# Fitting a minibinder to the helical surface of Symbiodinium Klc

A surface that mixes oily side chains with amides and charged groups poses two problems at once. A binder must cover the nonpolar patches, and it must also offer new partners to any polar groups it pulls away from water. The largely helical Klc protein from Symbiodinium presented such a surface to a 75-residue minibinder.

Target sequence: MVQQHGHLHAKTLTLMNHQALAYRDMDKTEDALQLYREVHDGCKQTLGMQHPYTLASISNLANILFEMDRLDEARPLLEEALERQSEMLGSRHLDTLQTAHSLALLLEEQGEFDKAEPLYIRAYEGQKSSLGPKNPTVLQTAVNLAGLKQAP

Starting binder sequence: MSELRALFRELFRLKARGGLSEEEKEEIFERFKEILKEVWESPAFREFLGDYDIDDFLAALERMLENGKGFFFFQ

Here is the predicted structure of the unmutated complex.
């Protein structure tokens, strides 16, 4: 269902998002970035700025930019996504916590450890409470948080 | 520490994609284990992972990776 203007069917947007994940897992990050931009633009136009899928698409776009080491482009998107997800989904919603974790990773990469630590703690505690201490998400956040707090 | 975090991220992605041999996946896991053992007893690691014995943690992690249940950072 290919459109020549900016509006895409919701099923097409879902498929494109899955395709972007596949490209990312294949290390085809520029292909993934292109699809994440199209998904984001389509979600905004079809579902609106407040829809959870639109909010998730901001986070996905930011995360691929982060993976490509385009930190200055990724950071404002993660900050926007975290703010909007906190307002619309709640501060402890798993999508919100995943965005907090991603922003913490980015801030640590930029050397802003003071800002990264509270975001890691927020993500860790919320993910542990919701998913249980043995869930892979919780384990990854715990290792990242422990790594941050270990002295250089 | 950035190396440990990068290896951990790589481990979870490896189960979701192809292109690496079982020997390559094992080498990445062995390097992750070596680094983790060096830092496991540090105060930071005990604070957040202290409920785990390191061998139990590694066994649980290996089982999750073998089952192909990779975790994505994306929503």
């Amino acid at each position: 269902m290919v459109q020549q203007h900016g509006h895409l069917h919701a099923k097409t947007l879902t498929l494109m998002n899955h395709q972007a994940l596949a490209y990312r897992d294949m290390d085809k990050t520029e292909d993934a970035l292109q699809l994440y931009r199209e998904v984001h633009d389509g979600c905004k136009q079809t579902l609106g700025m407040q829809h959870p899928y639109t909010l998730a698409s901001i986070s996905n776009l930011a995360n691929i930019l982060f993976e490509m080491d385009r930190l200055d482009e990724a950071r404002p998107l993660l900050e926007e996504a975290l703010e909007r997800q906190s307002e619309m989904l709640g501060s402890r919603h798993l999508d919100t916590l995943q965005t907090a974790h991603s922003l913490a990773l980015l801030l640590e990469e930029q050397g802003e450890f003071d800002k990264a630590e509270p975001l890691y703690i927020r993500a860790y505690e919320g993910q542990k409470s919701s998913l249980g201490p043995k869930n892979p998400t919780v384990l990854q956040t715990a290792v990242n948080l422990a790594g941050l707090k270990q002295a250089p | 520490m950035s190396e440990l975090r990068a290896l951990f991220r790589e481990l979870f992605r490896l189960k979701a994609r192809g292109g690496l041999s079982e020997e390559e996946k094992e080498e990445i896991f062995e390097r992750f284990k070596e680094i983790l053992k060096e830092v496991w007893e540090s105060p930071a690691f005990r604070e957040f992972l202290g409920d785990y014995d390191i061998d139990d943690f590694l066994a649980a992690l290996e089982r999750m990776l073998e089952n192909g249940k990779g975790f994505f950072f994306f929503q």

All structures and binding effects described here came from a predictive model, not from laboratory experiments.

Each mutant was built on the incumbent, the best design up to that point, and compared with it. Replacements always refer to the binder, and the residues they touched belong to the target.

## R13E + V39L + Q75I

Binder R13 lay near the like-charged target R24, and V39 rested on Q150. The terminal Q75 touched A56 and hydrogen-bonded to target N60, Q85, D95 and T99. Predicted binding was greatly reduced, and the starting design stayed.

The model could not place this mutant reliably. Isoleucine cannot make glutamine's side-chain hydrogen bonds, a plausible cost, although the other replacements may have contributed.

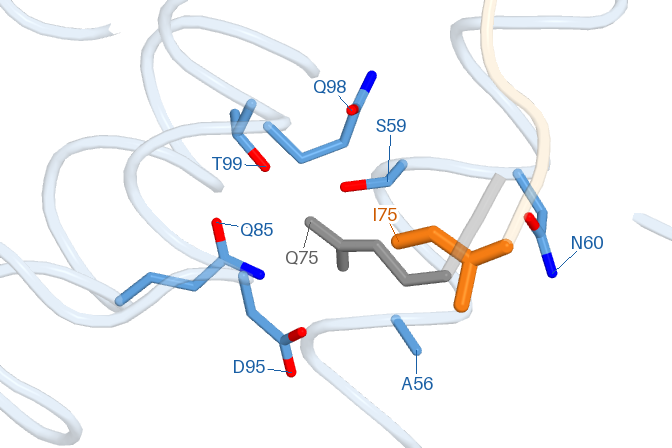
Q75I near target N60, Q85, D95 and T99, with the old side chain gray, the new one orange and target residues blue. Dashes in these pictures mark polar contacts in a single prediction; the text follows the consensus of the predictions, so the two can differ.

## F8V + F72Q

In the binder's first helix, F8 lay against target Q140 and V143, while the loop residue F72 had no consistent partner. The pair was predicted to destabilize the complex and was dropped.

The binder shifted, V8 only grazed V143 and N144, and Q72 found no lasting contact. Valine was probably too short to replace the ring.

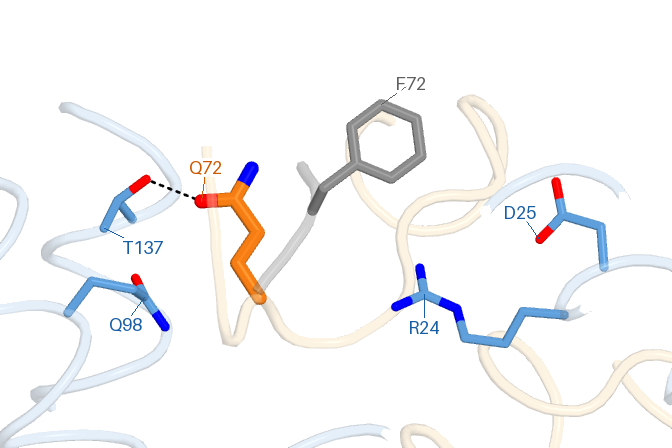
F72Q with target R24, D25, Q98 and T137.

## R5Y + S42Q + F71Y

Binder R5 formed salt bridges with target E108 and E109, S42 hydrogen-bonded to Q150, and F71 brushed Q98, P136 and Q140. By the model, this mutant was far less likely to bind, so it was discarded.

No dependable pose emerged. Removing a positive charge beside the glutamates was a reasonable suspect, but it was not tested alone.

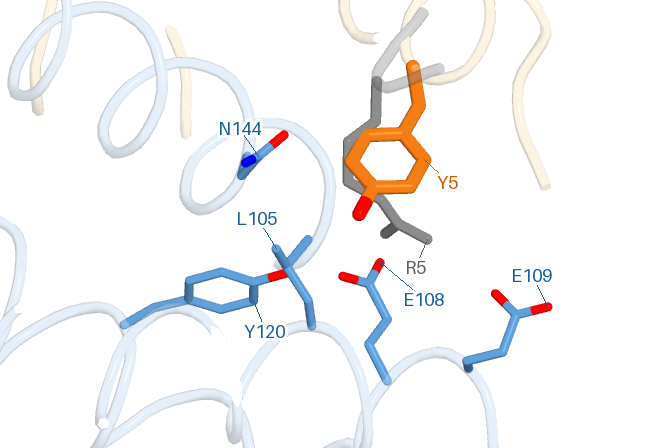
R5Y, overlaid on the incumbent's pose, beside target L105, E108 and E109.

## M1S + L4F + D56E

Binder M1 touched target G147 and Q150, L4 touched V143, and D56 in the fourth helix had no regular partner. Predicted affinity increased, and this mutant became the incumbent.

S1 made only glancing contact, but F4 covered both V143 and G147, and E56 formed a salt bridge with target K134. Glycine leaves room for a ring, and glutamate reaches farther than aspartate, so either could have helped.

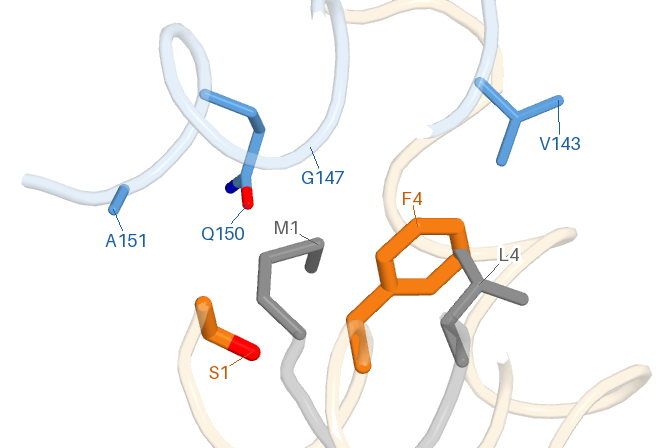
M1S and L4F with target V143, G147, Q150 and A151.

## E56R + F72Q

Binder E56 paired with target K134. F72 now lay against H101, L105 and Q140, its backbone bonded to N63 and Q98. Predicted affinity was lower, and neither replacement was kept.

In a shifted pose, R56 had no partner and Q72 merely skimmed target R24 and Q140. Charge reversal beside a lysine and lost ring packing were both plausible costs.

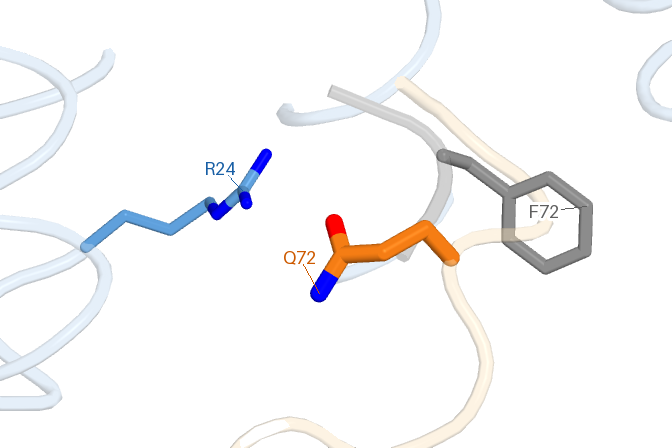
F72Q beside target R24, with the incumbent overlaid on the mutant's pose.

## F48N + M64L

F48, in the binder's third helix, sat against target Y124, L145, A146 and K149, while M64 touched P136. The replacements were predicted to destabilize the complex severely, and the incumbent remained.

The binder's position became uncertain. A small amide probably covered this largely nonpolar patch poorly, though M64L could have shared the blame.

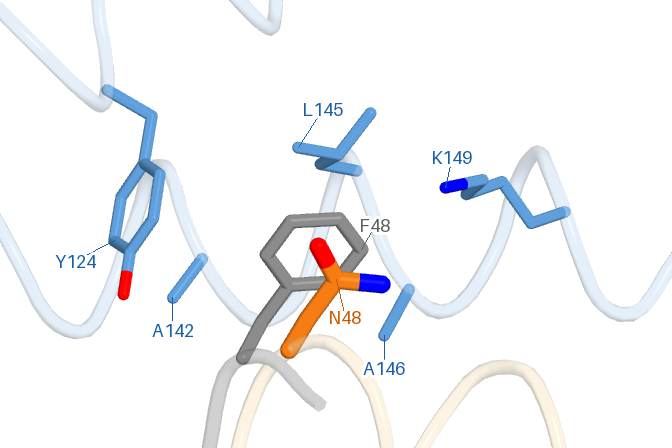
F48N among target Y124, L145, A146 and K149.

## F48V

This mutant changed only binder F48, the ring on the target patch from Y124 to K149. Predicted binding was reduced, so phenylalanine stayed.

V48 still reached that patch and added target A142, but the binder moved, and its F8 lost Q140 while its A44 lost A146. Nonpolar character alone seemed insufficient, and the ring's bulk may have set the spacing between the proteins.

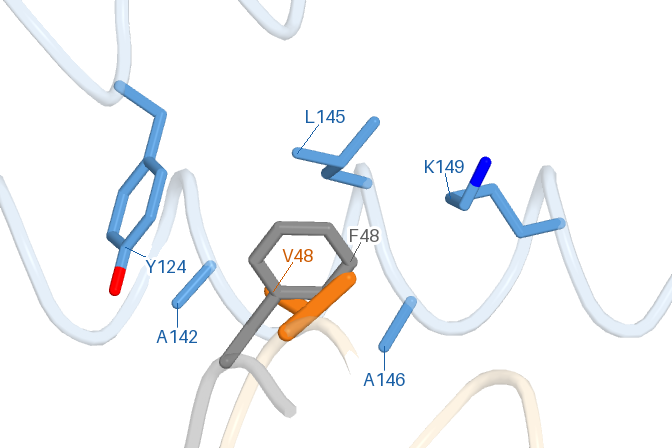
F48V with target Y124, A142, L145, A146 and K149.

## F73S

In the incumbent, F73 of the binder's tail occupied a pocket lined by target L21, R24, Y36, N60, N63, I64 and E67. Predicted affinity fell sharply, and the mutant was rejected.

S73 held no consistent contact, and binder F8 slipped off target Q140. Serine apparently gave up the pocket without gaining anything in exchange.

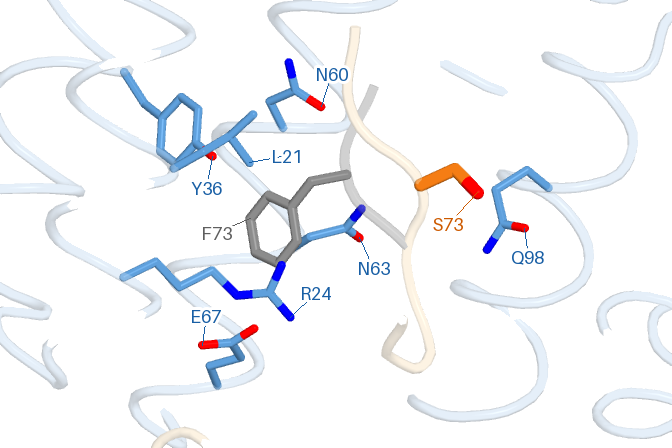
F73S near target L21, R24, Y36, N60 and N63.

## F8I + F12E + A60G

Binder F8 touched target Q140, V143 and N144, F12 touched Q140, and A60 just reached L139. The model made this mutant less likely to bind, and it was set aside.

The pose moved, leaving I8 grazing target N144, E12 grazing L105 and G60 without a partner. Losing the rings probably loosened the first helix's packing, while glycine may have weakened the fourth helix.

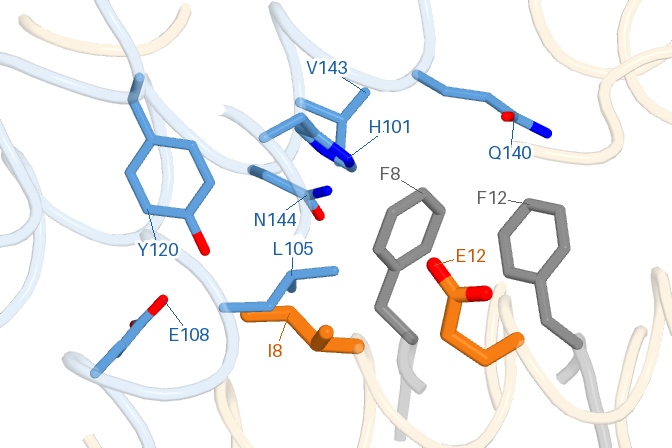
F8I and F12E near target L105, Q140, V143 and N144.

## F4Y + A44E + F72Y

Binder F4 covered target V143 and G147, A44 met A146, K149 and Q150, and F72 lay on H101, L105 and Q140. Predicted binding was strongly reduced, leaving the incumbent in place.

In the altered pose, Y4 retained only G147, E44 kept alanine's neighbors, and Y72 lost steady contact. The added polar groups may have suited these snug positions poorly, but their effects could not be separated.

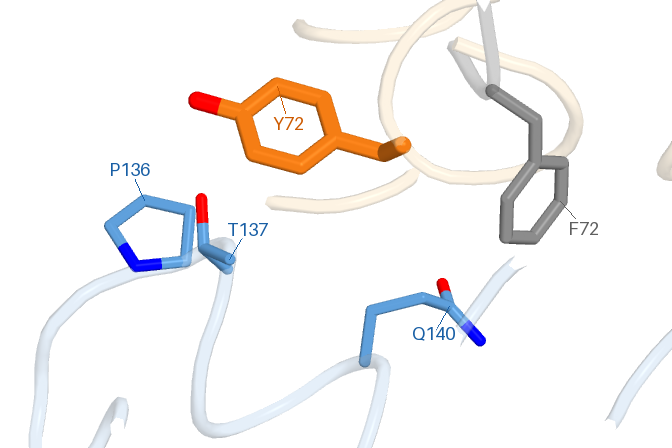
F72Y near target P136, T137 and Q140, with the incumbent overlaid on the mutant's pose.

## F71Y + F73N

Binder F71 rested on target T137 and Q140, and F73 sat in the pocket around L21 and Y36. Together the replacements were predicted to stabilize the complex, giving a new incumbent.

The pose changed. Y71 lay against target L105 and bonded to Q140 through its backbone, while N73 touched Q98 and also hydrogen-bonded to Q140. Binder K69 and G70 bonded to Q140 too, and F74 sat in the pocket. Unlike F73S, this pair apparently offset the lost ring with a polar network, though neither replacement earned the credit alone.

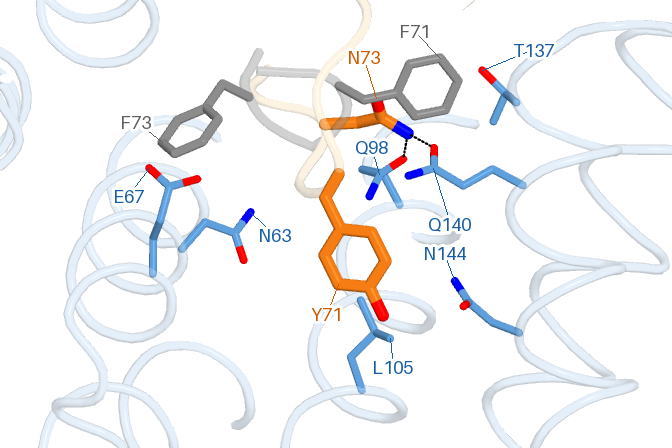
F73N and F71Y with target Q98, L105, T137 and Q140.

## F4L + F72M + Q75M

Binder F4 touched target V143, and F72 touched F66, E67 and L105. Q75 hydrogen-bonded to target N17, S59, N60, Q85, D95 and T99. Predicted affinity was much lower, and nothing was carried forward.

With the binder displaced, L4 lost contact, M72 moved to target Q98, and M75 lay against L13, N17 and Y53. Methionine could not reproduce the amide's bonds, which probably added to the cost of removing the rings.

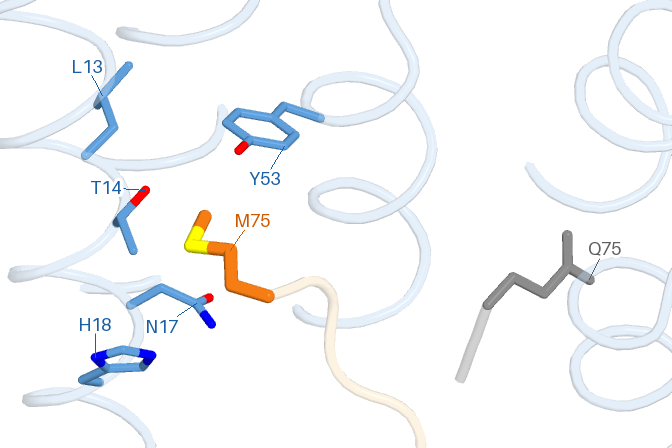
Q75M near target L13, N17 and Y53, with the incumbent overlaid on the mutant's pose.

## F48E + Y52I + F72K

Binder F48 covered target Y124, L145, A146 and K149, Y52 lay along K134 and L139, and F72 met F66, E67 and L105. This mutant was far less likely to bind, by the model, and was abandoned.

The pose shifted. E48 gained a salt bridge with target K149 but approached the like-charged E117 and lost most of the ring's packing. I52 touched Y124, P133 and L139, while K72 made little contact. The new ion pair seemingly could not repay the lost aromatic surface.

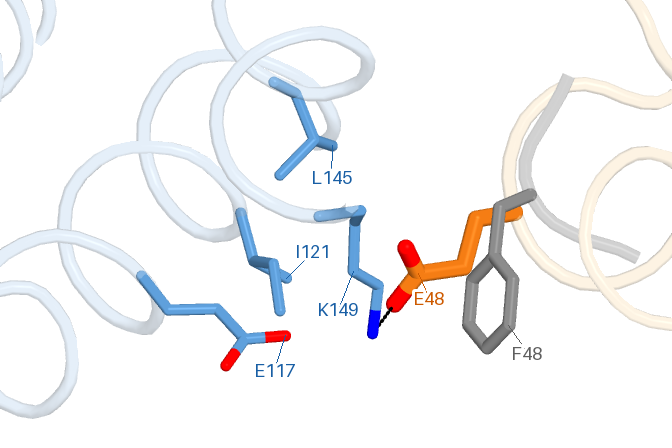
F48E with target E117, L145 and K149, with the incumbent overlaid on the mutant's pose.

## A44F + L49F + K69L

Binder A44 faced target A146 and K149, L49 touched A142 and V143, and K69 rested on P136 while hydrogen-bonding to Q140. A large decrease in predicted affinity ruled this mutant out.

Both new rings touched the target, but the binder moved and its F4, F8 and F12 lost contacts. L69 relocated to target N63, F66 and E67. Extra bulk may have pried the helices apart, and leucine lacked lysine's bonding group.

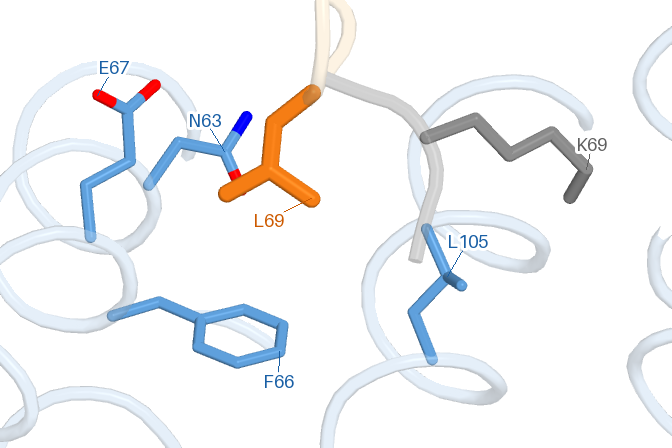
K69L near target N63, F66 and E67, with the incumbent overlaid on the mutant's pose.

## S42Y + N73T

Binder S42 hydrogen-bonded to target Q150, while N73 touched Q98 and bonded to Q140. The pair was predicted to destabilize the complex substantially and was not retained.

In the new pose, Y42 leaned on Q150 without the hydrogen bond, and T73 only brushed R24. Binder K69 and Y71 also lost their bonds to Q140. Threonine, like serine, may have been too short to sustain that network, although S42Y confounded the comparison.

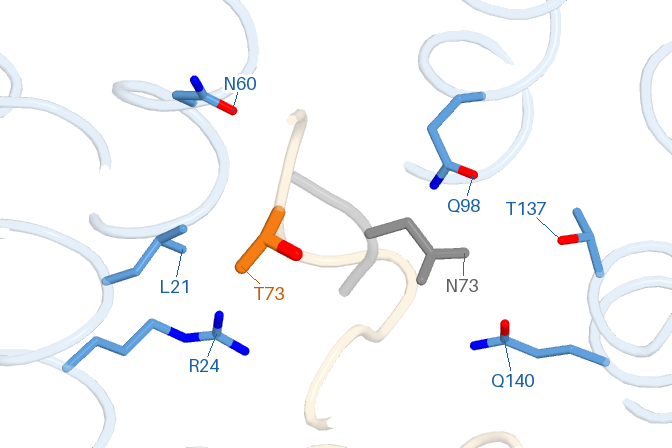
N73T with target R24, Q98 and Q140.

## F74Y

Binder F74 filled the pocket formed by target L21, R24, Y36, N60, N63 and I64. Predicted binding was improved, and the mutant took over as incumbent.

Y74 kept that packing and added hydrogen bonds to target E67 and the backbone of N63 and I64, while its own backbone bonded to Q98. The likely advantage was a hydroxyl that found polar partners without displacing the ring.

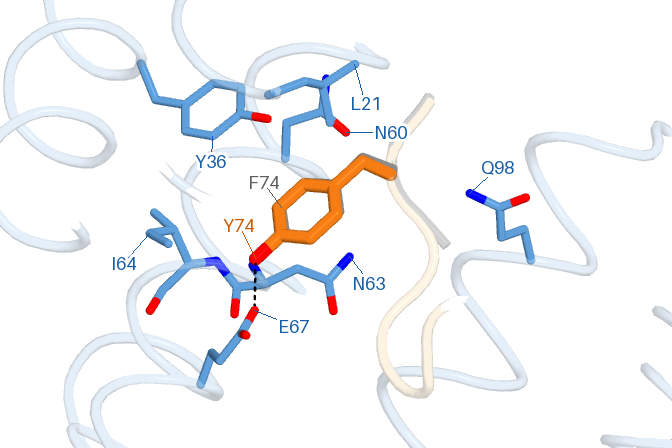
F74Y among target L21, Y36, N63, I64 and E67.

## R17L

R17, in a binder loop, formed a salt bridge with target D27. Predicted binding was essentially unchanged, so arginine stayed.

L17 had no steady partner. The bridge probably contributed little, as is common for ion pairs exposed to water.

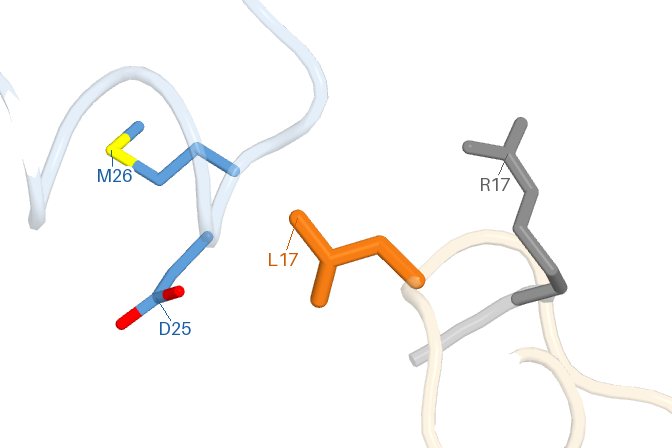
R17L near target D25 and M26, with the incumbent overlaid on the mutant's pose.

## Y52F + L61F

Binder Y52 lay against target K134 and L139, and L61 only just reached L139. Predicted affinity stayed about the same, and the incumbent was retained.

F52 preserved the packing, and F61 remained marginal. The hydroxyl at 52 therefore seemed dispensable, and the larger residue at 61 found little to cover.

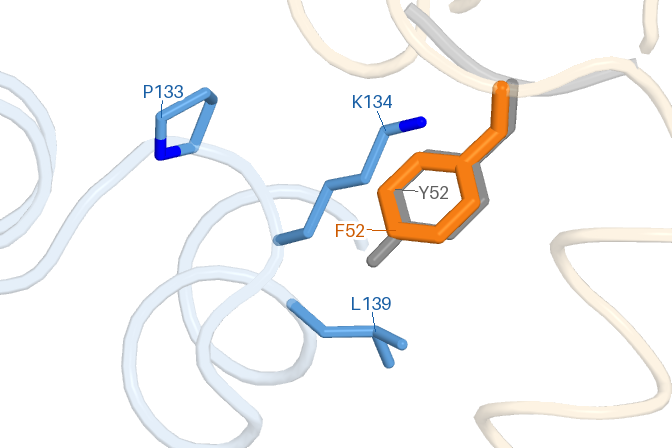
Y52F with target P133, K134 and L139.

## What the predictions favored

The best design carried M1S + L4F + D56E + F71Y + F73N + F74Y. Its predicted binding was greatly improved over the start, and its interface was modelled with confidence.

Final binder sequence: SSEFRALFRELFRLKARGGLSEEEKEEIFERFKEILKEVWESPAFREFLGDYDIDEFLAALERMLENGKGYFNYQ

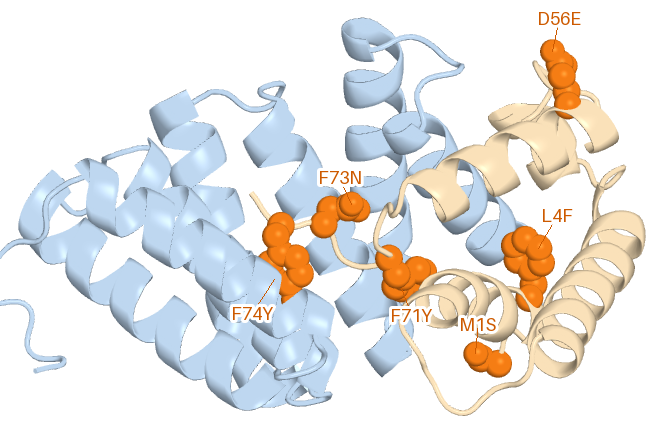
The final complex, with the target pale blue, the binder pale orange and side chains that differ from the start as orange spheres.

On the target surface from L139 to Q150, the predictions favored aromatic cover from binder F4, F8, F12 and F48, supported by F45, L49 and F57, with a small A44. Position 52 accepted either ring tested. Binder R5 and E56 supplied complementary charges to target E108 and K134, whereas the charge at 17 mattered little.

In the binder's tail, the predictions favored K69, Y71 and N73 bonded around target Q140, a ring at 72, tyrosine at 74 in the pocket beside L21 and Y36, and glutamine at 75 among S59, Q85 and T99. The firmest evidence concerned positions 48, 73 and 74, where replacements were tested alone, since most other preferences were inferred from combinations.

The predictions argued against shrinking or charging the packing rings of the helices, crowding positions 44 and 49, placing serine or threonine at 73, and exchanging the hydrogen-bonding side chains at 69 and 75 for nonpolar ones.